The starting design is a nanobody modelled against the glutaredoxin-like protein C5orf63 homolog from Nematocera, sitting mainly on the target's C-terminal helix.

Target: MRRVFPWSCRRHSHRGKPTVTLFSTEACTLCHDVVQELQPFQERIELEVVDIGRKENVRFLRLYRYDIPVIFLNGEFISEHRLNLQLFRRKLEEFELYE

Starting design: EVQLVESGGGLVQAGGSLRLSCAASGRTSGIEAMGWFRQAPGKERTFVARISWKDGSTYYADSVKGRFTISRDNAKNTVYLQMNSLKPEDTAIYYCAARTREGINDFYIYWGQGTQVTVSS

This is the structural model for those sequences.
Amino acid sequence: MRRVFPWSCRRHSHRGKPTVTLFSTEACTLCHDVVQELQPFQERIELEVVDIGRKENVRFLRLYRYDIPVIFLNGEFISEHRLNLQLFRRKLEEFELYE
Amino acid sequence: EVQLVESGGGLVQAGGSLRLSCAASGRTSGIEAMGWFRQAPGKERTFVARISWKDGSTYYADSVKGRFTISRDNAKNTVYLQMNSLKPEDTAIYYCAARTREGINDFYIYWGQGTQVTVSS
């Protein structure tokens, strides 16, 4: 299943570190696991956690409530339910060699 | 289809310098960028620097900015990493990498064998 990043153009390569977007809730145990798995990469990424349980983020609840954690790298879908670490590493390296 | 061979690693005292080389051979016409990654014992392989074939632009990890310089030899498919003001935390296996375009949306990353850099205090 292909996931589309809700900002169709979060897109532009940032000149610095790429942004990892994690859709989550505070009660999500699997989401906590993803945050821990991302810790070794903290110097290489900017982590943006989107709490879909907050009122300002309710639009994402319909999209992701049954699939969290949902992980994107610079707007490209990586995985849902758990971090696909192999794909994440490859995509991160691809970005770092790109620009 | 692309082979990368690193050289120039070794043992150096803190504050010293080394110059790494990486020569690309094979089907090199599709190379879009070359760069360096490094892996310290027990840690993830991490980005160091890259240089673009498109416009010669360079990009560096924050930990090496101002100390390391990546460059290329226009006459050869060779990149260099000049490493100055070396610190013990720079100790790692340094890997050369090349990103190649193999089709419209197809690309590959080729890796060298790695060269050991050890910085003693």

Numbering is sequential along each chain, with no antibody scheme applied. Binder framework residues F37, F47 and W111 join CDR3 around target E93, E94, E96, L97 and Y98, while CDR2 reaches the terminal E99. Binder E44 and R45 form salt bridges with target R89 and E93, respectively. Every structure and binding outcome here is computed rather than measured.

## Design 1

The substitutions are M34->V + G35->Y + R50->F + F107->K. Binder M34 and G35 graze target L97, R50 packs against L97 and E99 and hydrogen-bonds to the E99 backbone, and F107 meets target E94. The predicted outcome is a large loss of affinity. No reliable pose emerges, though phenylalanine cannot replace arginine's side-chain hydrogen bond.

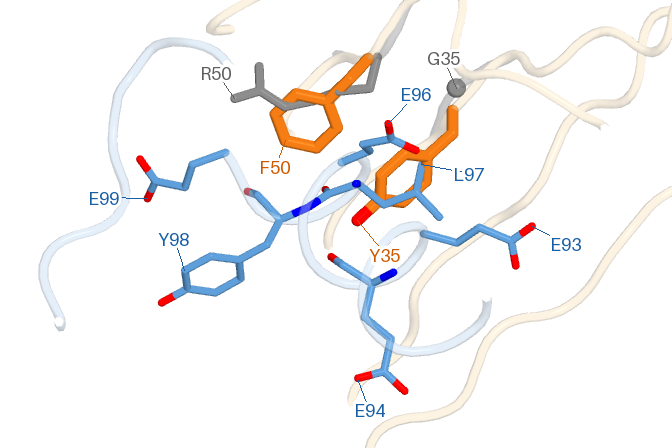
R50->F and G35->Y are overlaid on the starting pose near target L97 and E99, with old side chains gray, new ones orange and target residues blue. Each close-up shows one of several predicted models, with close polar atoms joined by dashes; the text goes by what most predictions agree on, which may be fewer bonds.

## Design 2

R50->Y + Y59->E changes two CDR2 residues with hydrogen bonds to the target backbone, at E99 and G16. The pair badly hurts predicted binding. The placement is uncertain, but disturbing both bonds is a plausible cause.

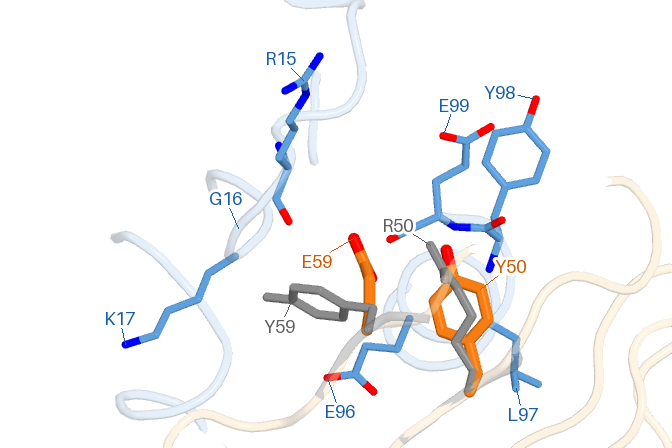
R50->Y and Y59->E are overlaid on the starting pose near target R15, G16 and E99.

## Design 3

Y59->D + F107->Y replaces the rings lying against target R15 and G16 and against target E94. Predicted binding suffers, and the model cannot place the binder confidently. Aspartate may be too short to cover the loop that tyrosine reaches.

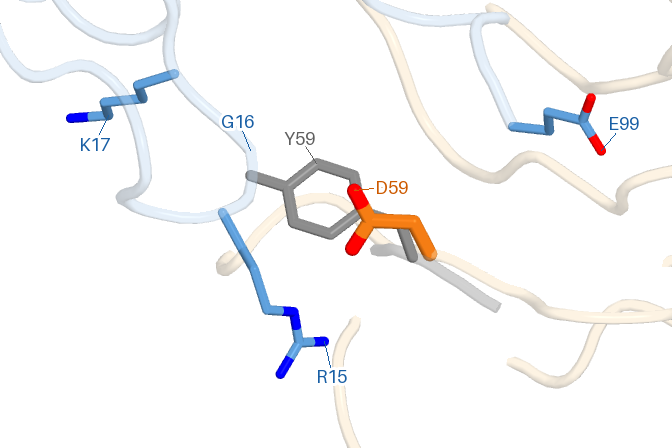
Y59->D is shown with target R15, G16 and K17.

## Design 4

G35->S + Y59->N + R99->S + F107->Y alters the same rings, the glycine near target L97, and binder R99, which lies across target L97 and Y98 and hydrogen-bonds to the E94 backbone. With these, modelled binding weakens sharply. No dependable pose results; serine at 99 may leave the helix's hydrophobic side chains uncovered.

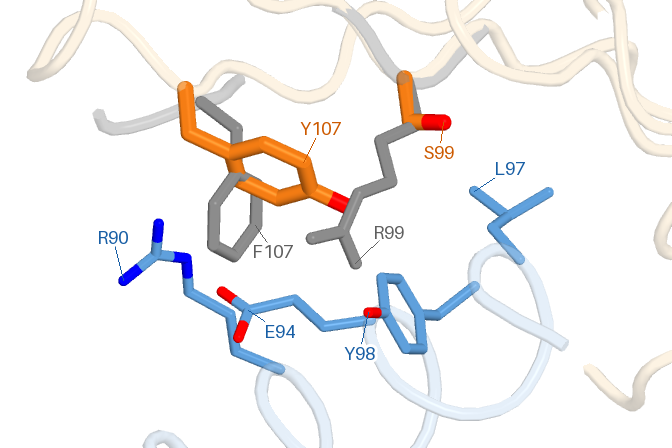
F107->Y and R99->S are drawn on the starting pose beside target E94, L97 and Y98.

## Design 5

In G35->L + R50->H + Y59->R + A97->S, three of the original residues border target L97, while Y59 meets target R15 and G16. The set is expected to weaken the complex greatly. Its geometry is unresolved, but arginine near target R15 could be repelled, and serine brings polarity beside a leucine.

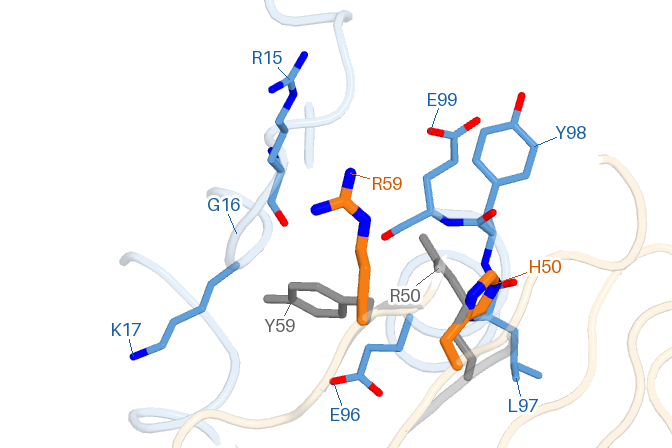
R50->H and Y59->R are drawn on the starting pose near target R15, G16 and L97.

## Design 6

G35->S + R50->Y + Y59->H + R99->N changes the glycine beside target L97 and the residues bonding to the target backbone at E99, G16 and E94. With these in place, predicted binding is far weaker than for the working design. New contacts cannot be assigned, though losing several backbone anchors could explain it.

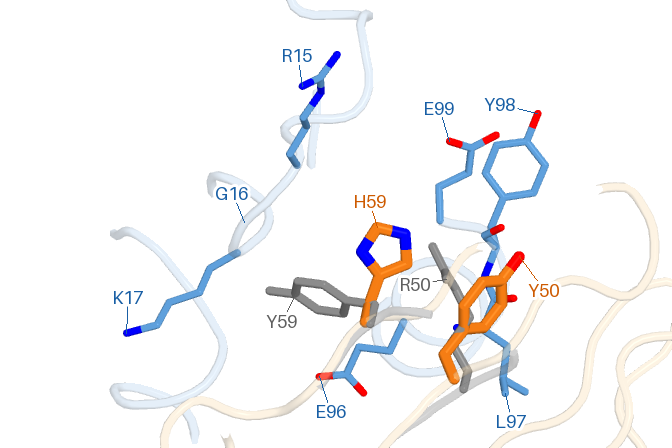
R50->Y and Y59->H appear on the starting pose with target G16, L97 and E99.

## Design 7

R50->N + I109->V shortens the arginine reaching target L97 and E99 and the isoleucine resting on target E93, E94 and L97. The prediction is a steep drop in affinity, with no trustworthy pose. Asparagine is still polar and valine still hydrophobic, so reach or arginine's charge may be what is missing.

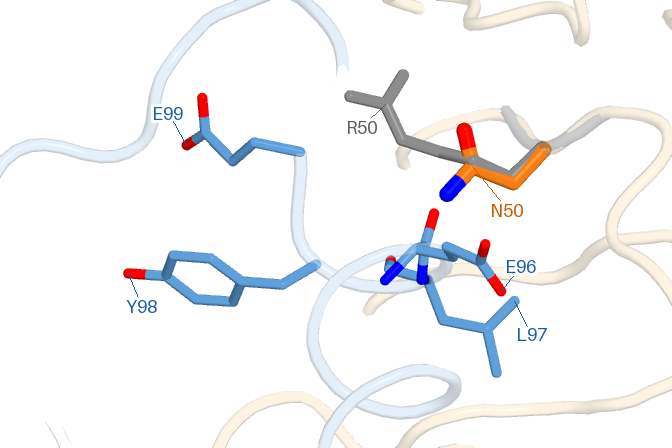
R50->N appears on the starting pose beside target L97 and E99.

## Design 8

G35->N + Y59->N + R99->P + F107->W changes residues that between them touch target R15, G16, E94, L97 and Y98. The combination severely hurts computed binding, and the placement is unclear. Proline restricts the backbone and might distort CDR3, although its effect is not isolated.

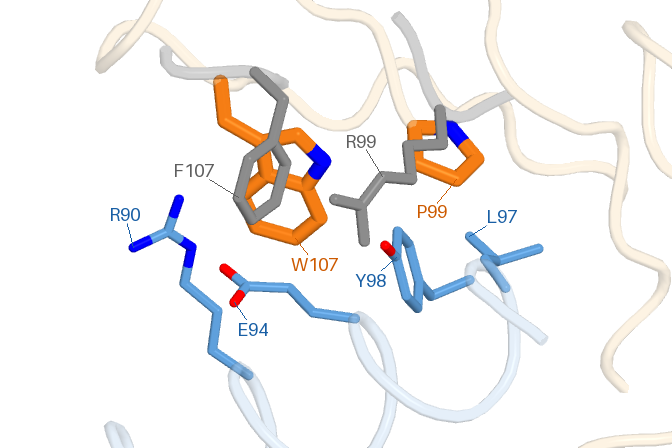
F107->W and R99->P are overlaid on the starting pose near target E94 and Y98.

## Design 9

A33->S + G35->A + Y59->L + I109->L alters two residues brushing target L97, the tyrosine on target G16, and the isoleucine on the helix. Predicted binding suffers heavily. There is no firm pose to explain why, but leucine cannot supply tyrosine's hydroxyl and branches differently from isoleucine.

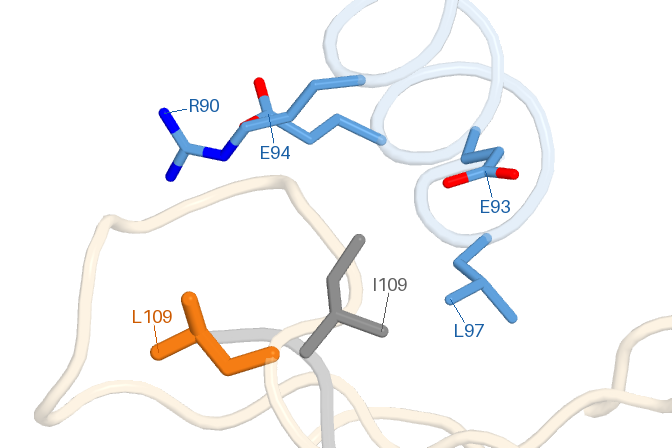
I109->L is drawn on the starting pose against target E93, E94 and L97.

## Design 10

R50->G + R99->W replaces both binder arginines touching target L97. With this pair, modelled binding weakens greatly, leaving the pose uncertain. Removing two positive charges opposite a glutamate-rich stretch may contribute, as may tryptophan's bulk.

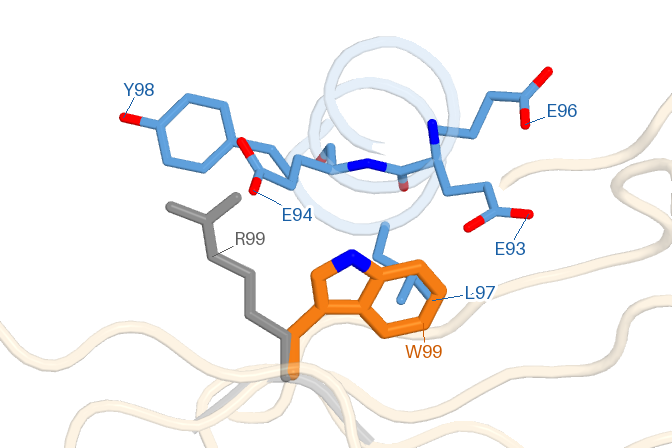
R99->W is drawn on the starting pose near target E94, L97 and Y98.

## Design 11

S52->K + D55->S + D106->I + Y108->E changes four residues with no steady target contact. The set is expected to strengthen the complex, and it becomes the working design in place of the original.

Binder K52 now packs against target Y98 and hydrogen-bonds to its backbone, while the other three still make no lasting contact. Elsewhere, binder E32 gains packing on Y98, R50 bonds to the Y98 backbone, and E44 packs against target R89; binder F37 loses target E96. Lysine plausibly suits this spot because it is long and positive, and a helix's C-terminal end exposes carbonyl oxygens. Removing two aspartates might also help, so the credit belongs to the set.

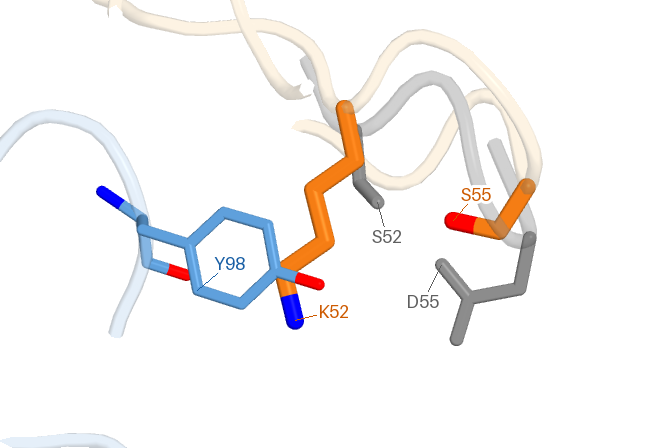
S52->K and D55->S are shown with target Y98.

## Design 12

E32->Y + I109->P changes the glutamate now against target Y98 and the isoleucine spanning target E93, E94 and L97. With both in place, predicted binding is much weaker than for the working design. No convincing pose appears; proline may disrupt both the packing and the CDR3 backbone.

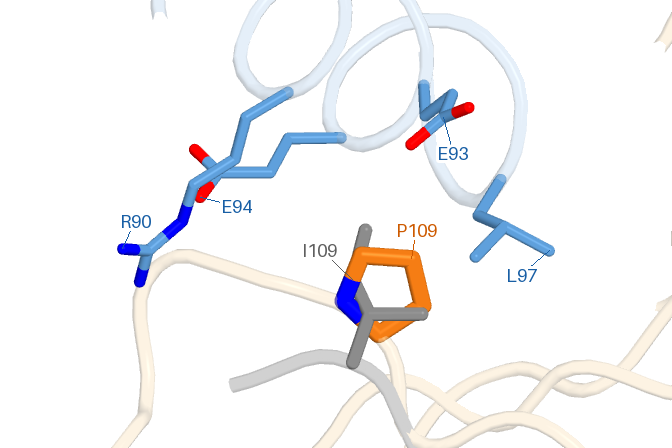
I109->P is overlaid on the working design's pose near target E93, E94 and L97.

## Design 13

R99->W + F107->Y replaces the arginine on target E94, L97 and Y98 and a phenylalanine that now only skims target R90 and E94. The predicted result is a large affinity loss, without a reliable pose. This echoes design 10 and suggests that tryptophan fits poorly at 99, though neither design tests it alone.

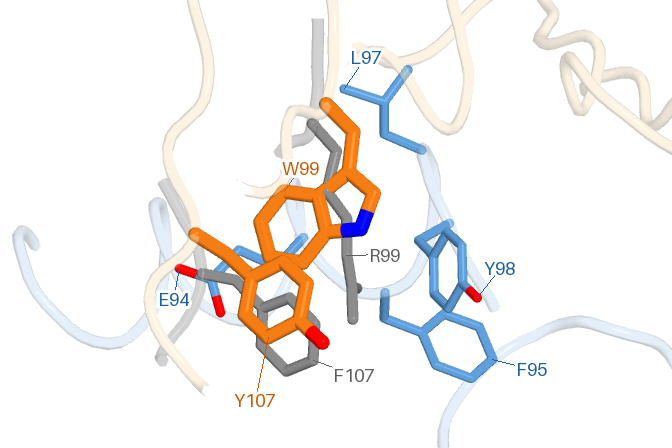
R99->W and F107->Y are shown with target E94, L97 and Y98.

## Design 14

Next comes A33->V + Y59->W + A97->W + R99->M. Binder A97 and R99 rest on target L97, A33 grazes L97 and Y98, and Y59 now only brushes target R15. The substitutions strongly hurt predicted binding. The new contacts are unknown, but tryptophan may not fit where alanine already meets the target.

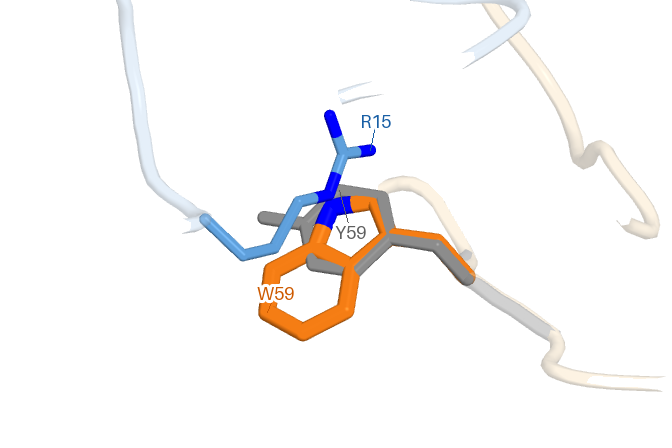
Y59->W appears on the working design's pose beside target R15.

## Design 15

G35->Y + A97->I enlarges two small residues bordering target L97. Modelled binding suffers badly, and no clear placement is found. A reasonable inference is that these small residues leave a hollow for the leucine, which larger ones fill.

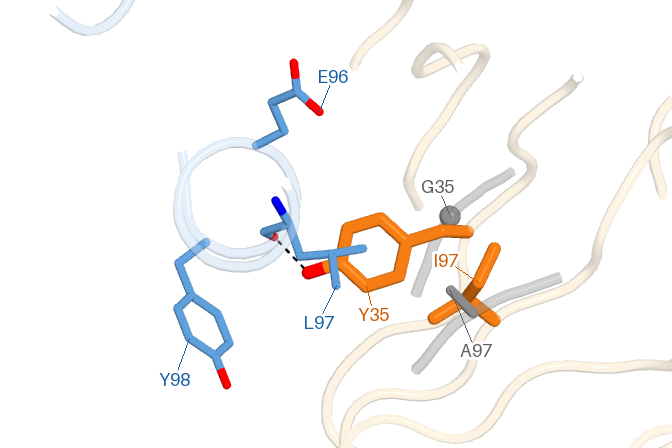
G35->Y and A97->I are shown with target E96, L97 and Y98.

## Design 16

E32->H + R99->L changes two residues against target Y98, with the arginine also covering L97 and bonding to the E94 backbone. With this pair, predicted binding improves, and both substitutions are kept.

Binder H32 retains the Y98 contact, and L99 covers L97 and Y98 without the hydrogen bond. Binder F107 gains packing on Y98, while K52 loses its packing there and R50 its bond to that backbone. Leucine may match this hydrophobic patch better, and histidine removes a negative charge near the target's acidic end. Their contributions cannot be separated.

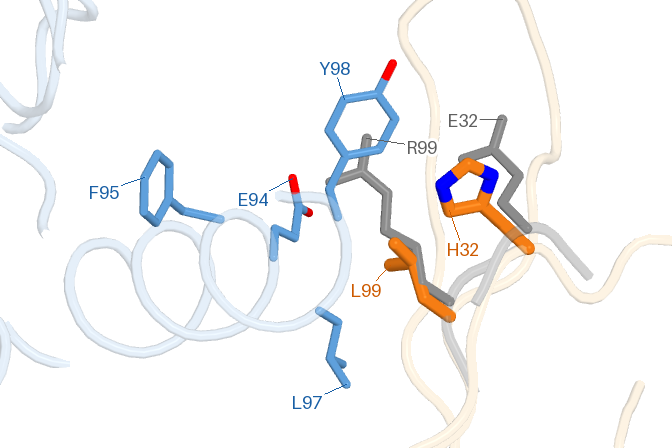
R99->L and E32->H are shown with target E94, L97 and Y98.

## What the predictions favor

The best overall is design 16, carrying E32->H + S52->K + D55->S + R99->L + D106->I + Y108->E. Its predicted binding is far better than the starting design's, with moderate confidence in the interface.

Final design: EVQLVESGGGLVQAGGSLRLSCAASGRTSGIHAMGWFRQAPGKERTFVARIKWKSGSTYYADSVKGRFTISRDNAKNTVYLQMNSLKPEDTAIYYCAALTREGINIFEIYWGQGTQVTVSS

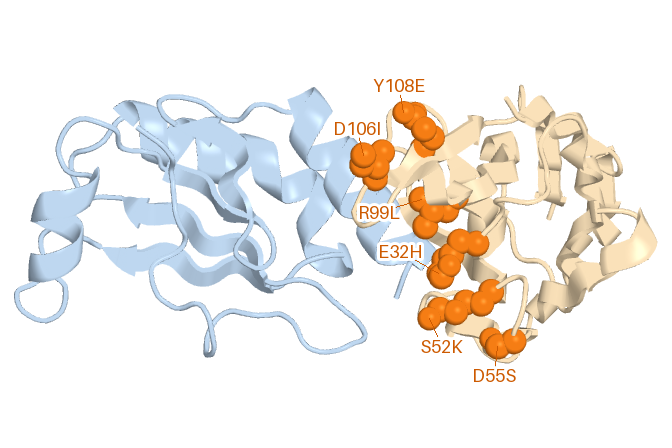
The whole final complex shows the target in pale blue and the binder in pale orange, with side chains that differ from the start as orange spheres.

The predictions favor a binder that surrounds target L97 and Y98. That means small residues at binder 35 and 97, aliphatic packing from L99 and I109, and rings at 32, 37 and 107. Long, positive side chains at binder 50 and 52 bond to the target's terminal backbone, while Y59 rests on target G16. The framework contributes salt bridges from E44 and R45 and aromatic packing from F47 and W111, though these positions are never varied.

The models disfavor sets that crowd binder 35 or 97, put tryptophan at 99 or proline at 99 or 109, or replace R50, Y59 or I109. Every design changes several residues together, so each of these preferences remains an inference.